Client: What surface does this minibinder cover on its target, the death domain of receptor-interacting serine/threonine-protein kinase 1?

Target: TDKHLDPIRENLGKHWKNCARKLGFTQSQIDEIDHDYERDGLKEKVYQMLQKWVMREGIKGATVGKLAQALHQCSRIDLLSSLIYVS

Starting binder: SPPPLPKRDTVDILMVVGSSLIEALRDRGDPEIADALEARLRRIRAEPDPSLRDLVDALSDASREVEAAGGRRAYNAARAIIAIARRAAQ

Predicted structure:
């Protein structure tokens, strides 16, 4: 869900473009997000990238498992604990 | 706070952790251990209702093998996730 994306949105950081490529964005699409949200800042760019991914894949396609796989492929497996944390 | 993930999503995340540990074992020259882990995870995943406890146990065993093989970075990344998942499996 969108709420489960919050830790990723907050923590993906400056190297978000590599993760975007692993989620299937082309370089052109990444450049568009980078330019369109330049004045809004890094967290907004990541937010917009994730929202576009969810919209492209739809509810059935934008699974936590696929996000986890992309995070692994971009060397951010450290973020997976935030997805399954039970307080 | 967000609701706990569905079991299927938790299984998917843990399988990704497993892939990371398999890669670490292969990078360290332990292909037999990596192949055994891969087969073990494949069997768990093939179950209609995969056991979270079995999965956590498999990953815990694998993380010890990764640590022994010198894969400290992969071990540290996996350990935190495994600990959280173990609590969720209780």
């Amino acid at each position: 869900t969108d709420k489960h994306l919050d830790p990723i949105r907050e923590n993906l950081g400056k190297h978000w473009k590599n993760c975007a490529r692993k989620l299937g964005f082309t370089q052109s699409q990444i450049d568009e997000i980078d330019h369109d949200y330049e004045r809004d800042g890094l967290k907004e760019k990541v937010y917009q990238m994730l929202q576009k991914w969810v919209m492209r894949e739809g509810i059935k396609g934008a699974t936590v498992g696929k996000l986890a796989q992309a995070l692994h492929q971009c060397s951010r497996i450290d973020l997976l604990s935030s997805l399954i944390y039970v307080s | 706070s967000p609701p706990p993930l569905p079991k299927r999503d938790t299984v998917d995340i843990l399988m990704v952790v497993g892939s990371s540990l398999i890669e670490a074992l292969r990078d360290r020259g332990d292909p037999e251990i990596a192949d055994a882990l891969e087969a073990r995870l494949r069997r768990i995943r093939a179950e209609p209702d995969p056991s979270l406890r079995d999965l956590v146990d498999a990953l815990s065993d694998a993380s010890r093998e990764v640590e022994a093989a010198g894969g400290r970075r992969a071990y540290n990344a996996a350990r935190a996730i495994i600990a959280i998942a173990r609590r969720a499996a209780q």

Consultant: A largely helical patch, with hydrophobic target residues V64, A68, L80, L83 and I84 alongside polar H4, Q69, H72 and S81. The binder meets it with its N-terminal loop and helices 1 and 4. All structures and outcomes here are computed, with no experiment behind them.

Client: The first round is P3S. The binder proline's backbone hydrogen-bonds to target H4. What happens?

Consultant: It ranks slightly better and becomes the working design. Serine loses that bond and only grazes target H4 and Y85, so the contacts don't explain the gain.

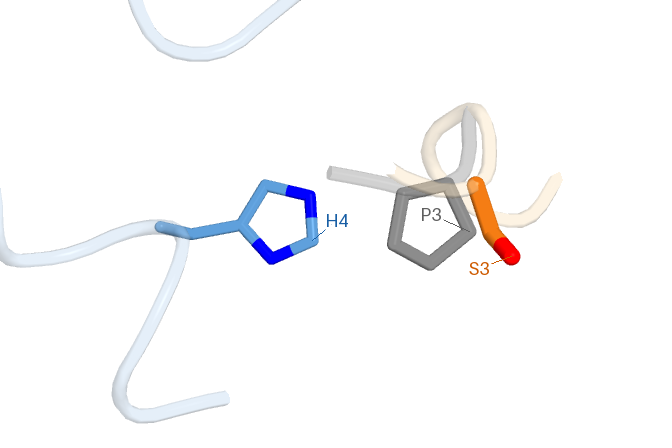
P3S beside target H4, with the old side chain gray, the new one orange and target residues blue. In every panel, a dashed line is a polar contact in that particular model; the text follows the consensus of the predictions, so the two can differ.

Client: And S20R, where the helix 1 serine just brushes target H72 and I77?

Consultant: That scores below the working design. Arginine rests against both residues, but confining a long, charged side chain may cost more than the contact returns.

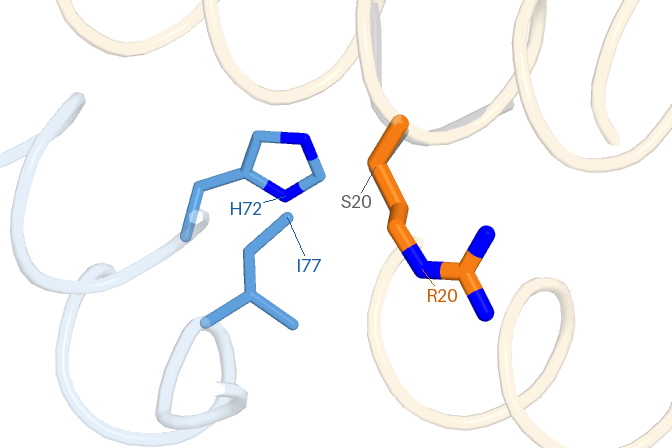
S20R with target H72 and I77.

Client: What about S3P/S20R, replacing both of those lightly touching serines?

Consultant: The pair ranks worse. Proline regains the backbone bond to target H4, and arginine again meets H72 and I77. Either substitution could contribute to the loss.

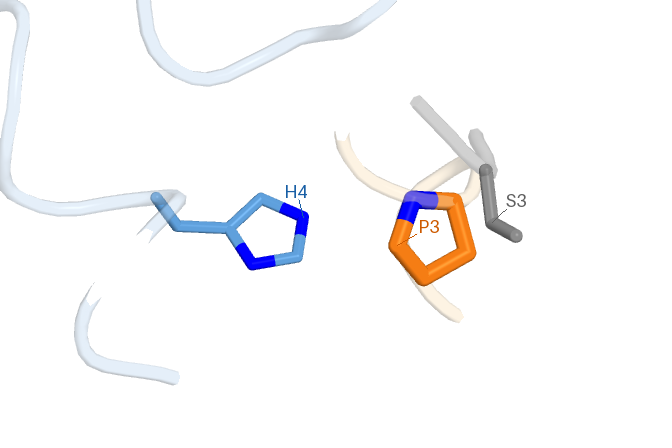
S3P next to target H4.

Client: Binder R87, in helix 4, leans on target V86. How does R87E fare?

Consultant: It is computed to be unfavorable. Glutamate still touches V86, and binder S1 now reaches target V86 and S87. The charge reversal may matter, but the contacts give no clear cause.

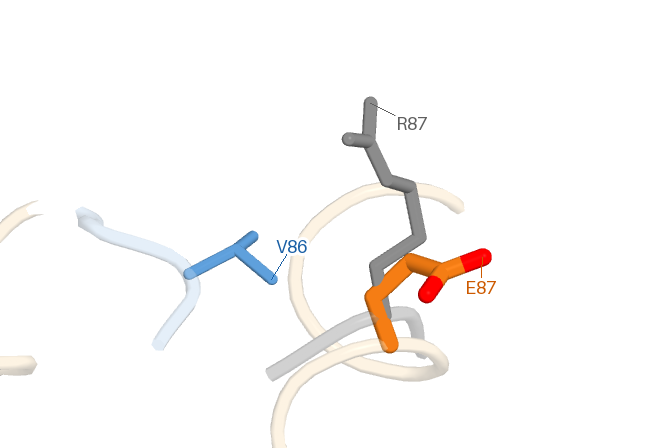
R87E alongside target V86.

Client: Next is S3P/V11L/I22M/I81V. Binder S3 grazes target H4 and Y85, V11 and I22 have no steady target contact, and I81 sits against target L80 and S81.

Consultant: Slightly superior by the score, so all four carry forward. The bond to target H4 returns, V81 keeps isoleucine's partners, and binder S20 and A77 settle against target I77. The smaller valine may let helix 4 sit closer, though no substitution is isolated.

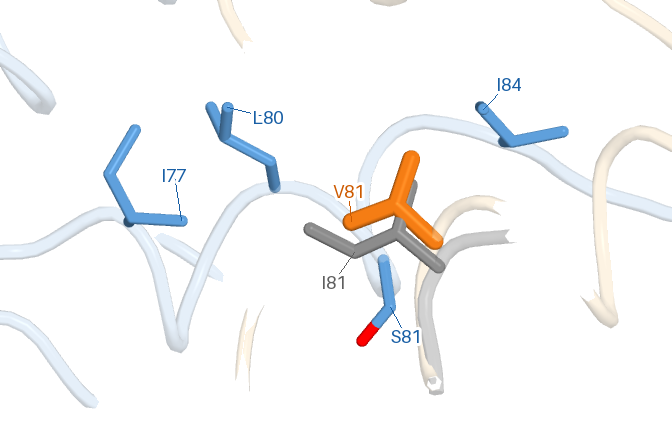
I81V among target I77, L80, S81 and I84.

Client: What of A78S, at a helix 4 alanine without lasting target contact?

Consultant: It is predicted to bind more weakly. Serine skims target I77, and among other shifts, binder L5 loses target I84 and binder D12 loses G65. Serine's lower helix preference may unsettle the fit.

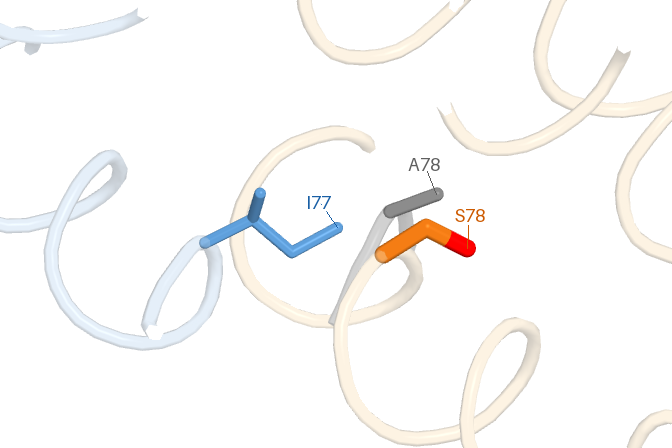
A78S near target I77.

Client: Consider P3F/L5V/A77F/I84Y. Binder P3 bonds to target H4, and L5 contacts target H4, V64 and I84. Binder A77 meets target I77, while the binder's own I84 meets target S81 and I84.

Consultant: This ranks far worse. No reliable binding arrangement emerges, so there are no contacts to interpret. Three new aromatic rings might crowd the interface.

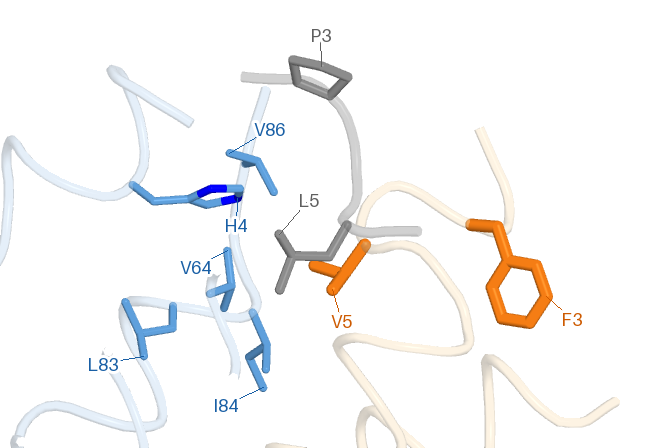
L5V and P3F with target H4, V64, L83, I84 and V86.

Client: And L5Y alone, replacing that loop leucine against target H4, V64 and I84?

Consultant: Inferior by the score. Tyrosine lies against target I84 and Y85, leaving H4 and V64, and binder P3 loses its hydrogen bond. The ring probably fits poorly in leucine's place and redirects the loop.

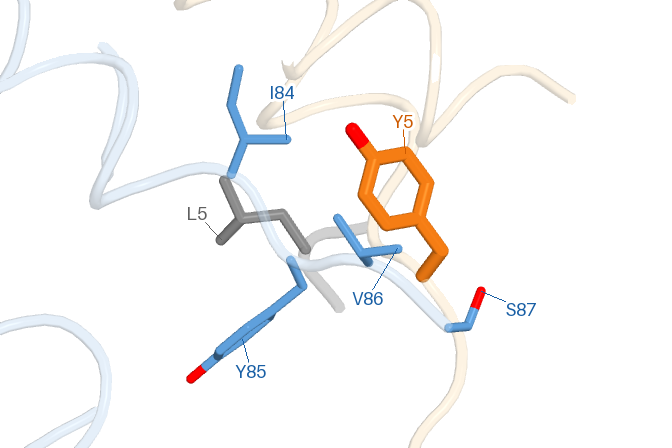
L5Y with target I84, Y85, V86 and S87, the old binder overlaid on the new pose.

Client: How about P3S/L52P/E67R/A77L? Binder P3 and A77 touch target H4 and I77 respectively, while L52 and E67, in helix 3, have no steady target partner.

Consultant: It scores far below the working design. The binder shifts, with S3 only brushing target K3 and V86, and L77 scarcely reaching target I77. Proline may disrupt helix 3, although the other substitutions could share the blame.

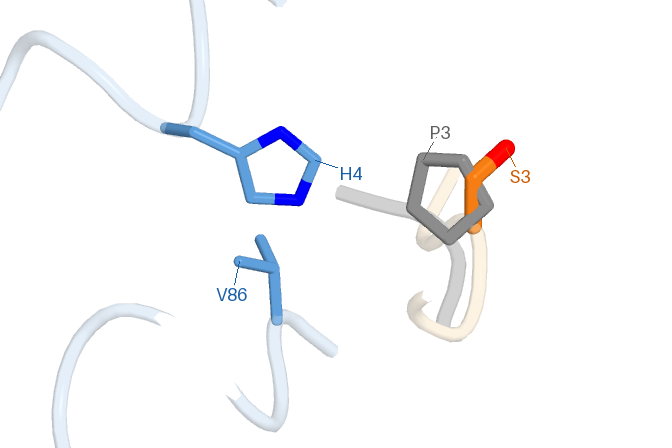
P3S with target H4 and V86.

Client: Then P2F/I13V/S19Y/A77T. Binder P2 contacts target H4 and Y85, and I13 nestles among target V64, L80, L83 and I84. Binder S19 grazes target H72, and A77 meets target I77.

Consultant: Predicted binding is far weaker. F2 keeps proline's partners and adds a backbone bond to Y85, and T77 keeps I77. But V13 retains only target I84, Y19 finds no steady partner, and binder P3 loses its bond. Thinner hydrophobic packing and a rearranged loop may combine here.

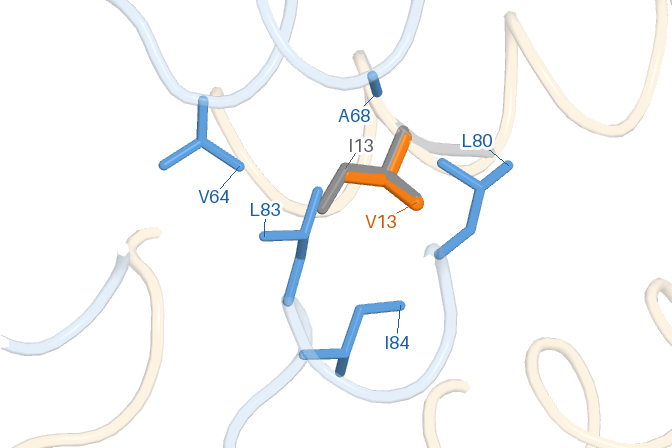
I13V amid target V64, A68, L80, L83 and I84.

Client: What does A77Q do to that alanine's fit against target I77?

Consultant: It scores slightly above the working design and replaces it. Glutamine keeps the I77 contact, and binder S20 now rests on target H72. Its longer side chain may cover isoleucine while leaving the amide in water.

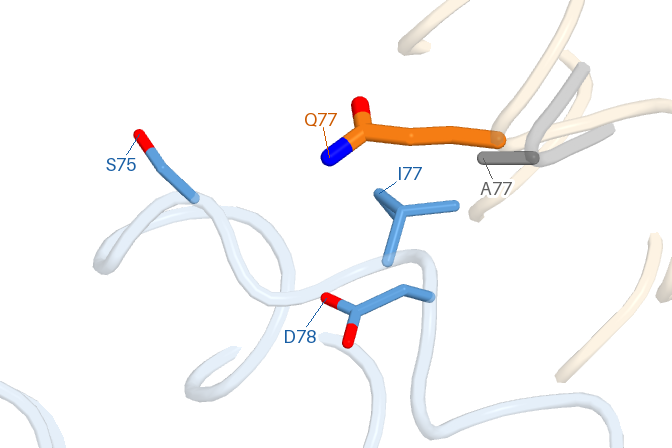
A77Q with target S75, I77 and D78.

Client: And P2N/E23F? Binder P2 now lies against target K3 and H4, and E23 lightly touches target H72.

Consultant: The pair is computed to be strongly unfavorable. Asparagine contacts K3 and hydrogen-bonds to target Y85, and phenylalanine leans on H72, but binder positions 2 and 3 both let go of H4. Losing proline's rigidity or glutamate's polarity could be responsible.

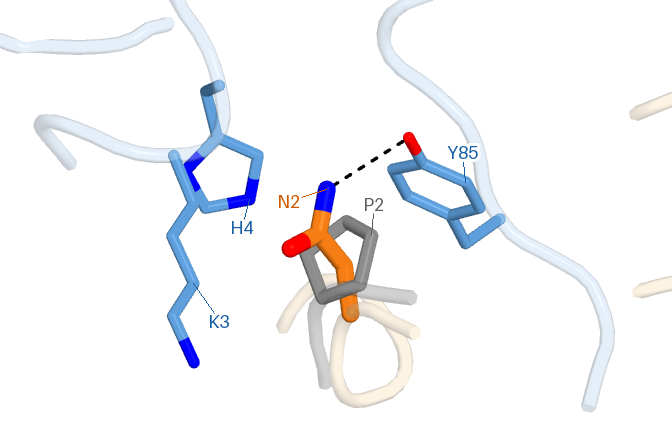
P2N beside target K3, H4 and Y85.

Client: What about I13V by itself, shortening the side chain that contacts target V64, L80, L83 and I84?

Consultant: It ranks about the same, and isoleucine stays. Valine keeps only target L80 and I84, which apparently suffices. That suggests I13V alone doesn't account for the large drop in round ten, though the background differs.

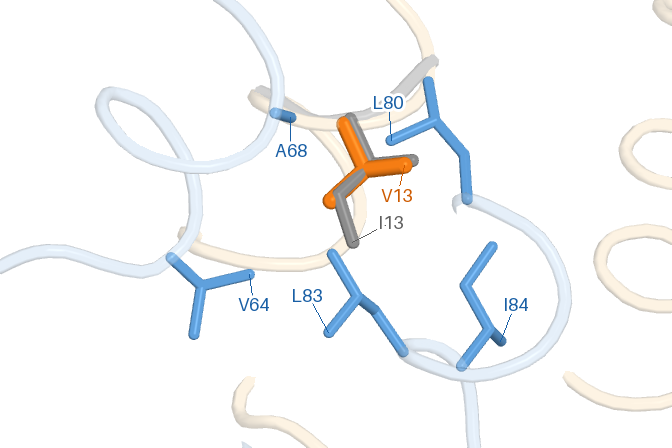
I13V with target V64, A68, L80, L83 and I84.

Client: Take L5A/D9L/I13L/V16F. Binder L5 and I13 have the contacts already described, D9 touches target V64, and V16 covers target A68, Q69 and H72.

Consultant: Far inferior by the score, with no trustworthy placement on the target. Shrinking L5 while reshaping helix 1's contact face probably spoils the fit, but the individual effects can't be separated.

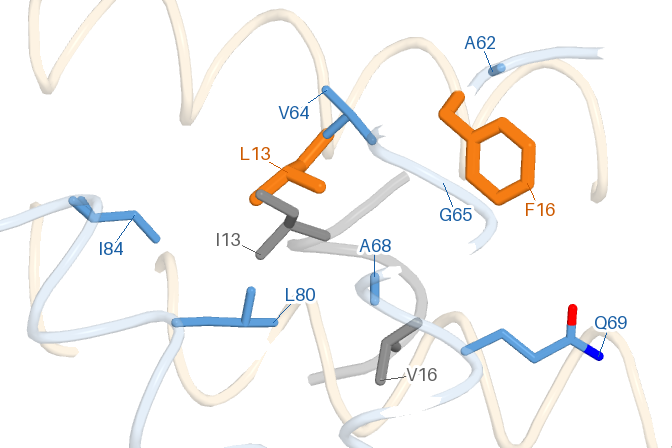
I13L and V16F with target A62, V64, G65, A68, Q69, L80 and I84.

Client: And I84R/R87E? Binder I84 contacts target S81, I84 and V86, and binder R87 also touches V86.

Consultant: This is predicted to bind more tightly, and both substitutions are kept. R84 lies along target S81 and I84 and hydrogen-bonds to the latter's backbone. E87 keeps V86, while binder L5 loses target I84. Since R87E alone ranks worse in an earlier background, arginine's new bond is a plausible cause, but the opposite charges, one helical turn apart, may also stabilize each other.

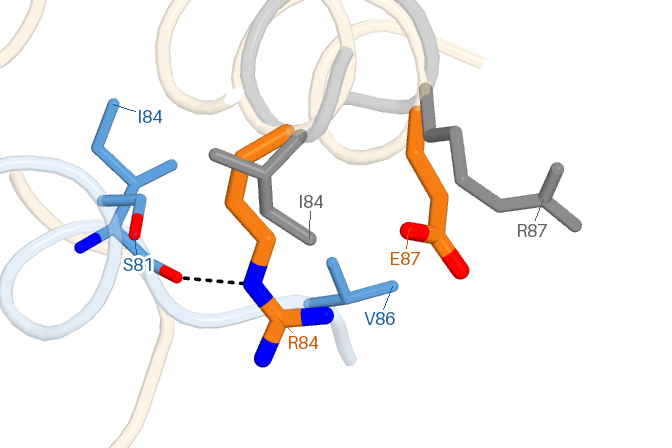
I84R/R87E with target S81, I84 and V86.

Client: Which design ranks highest overall?

Consultant: That one. It differs from the start by V11L/I22M/A77Q/I81V/I84R/R87E, ranks far better, and has a confidently predicted interface.

Final binder: SPPPLPKRDTLDILMVVGSSLMEALRDRGDPEIADALEARLRRIRAEPDPSLRDLVDALSDASREVEAAGGRRAYNQARAVIARAREAAQ

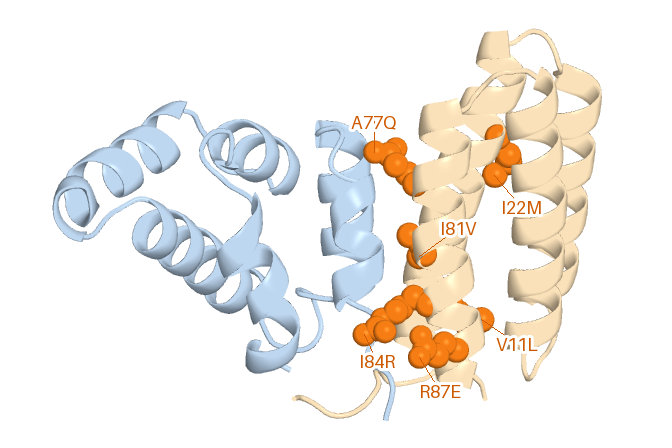
The final complex, target pale blue and binder pale orange, with side chains that differ from the start as orange spheres.

Client: So what does this target want from a binder?

Consultant: The predictions favor moderately sized aliphatic side chains at the center: binder L5 on target H4 and V64, I13 or valine on target L80 and I84, V16 on target A68, Q69 and H72, and V81 on target L80 and S81.

Around them, they favor polar binder residues: S20 and E23 at target H72, Q77 over target I77, and R84 bonding to the backbone of target I84, paired with binder E87. The proline-rich loop covers target H4 and Y85.

They argue against tyrosine at binder position 5, arginine at 20, serine at 78 and R87E alone. Added aromatics elsewhere and a proline in helix 3 also look risky, though that evidence comes only from combined substitutions.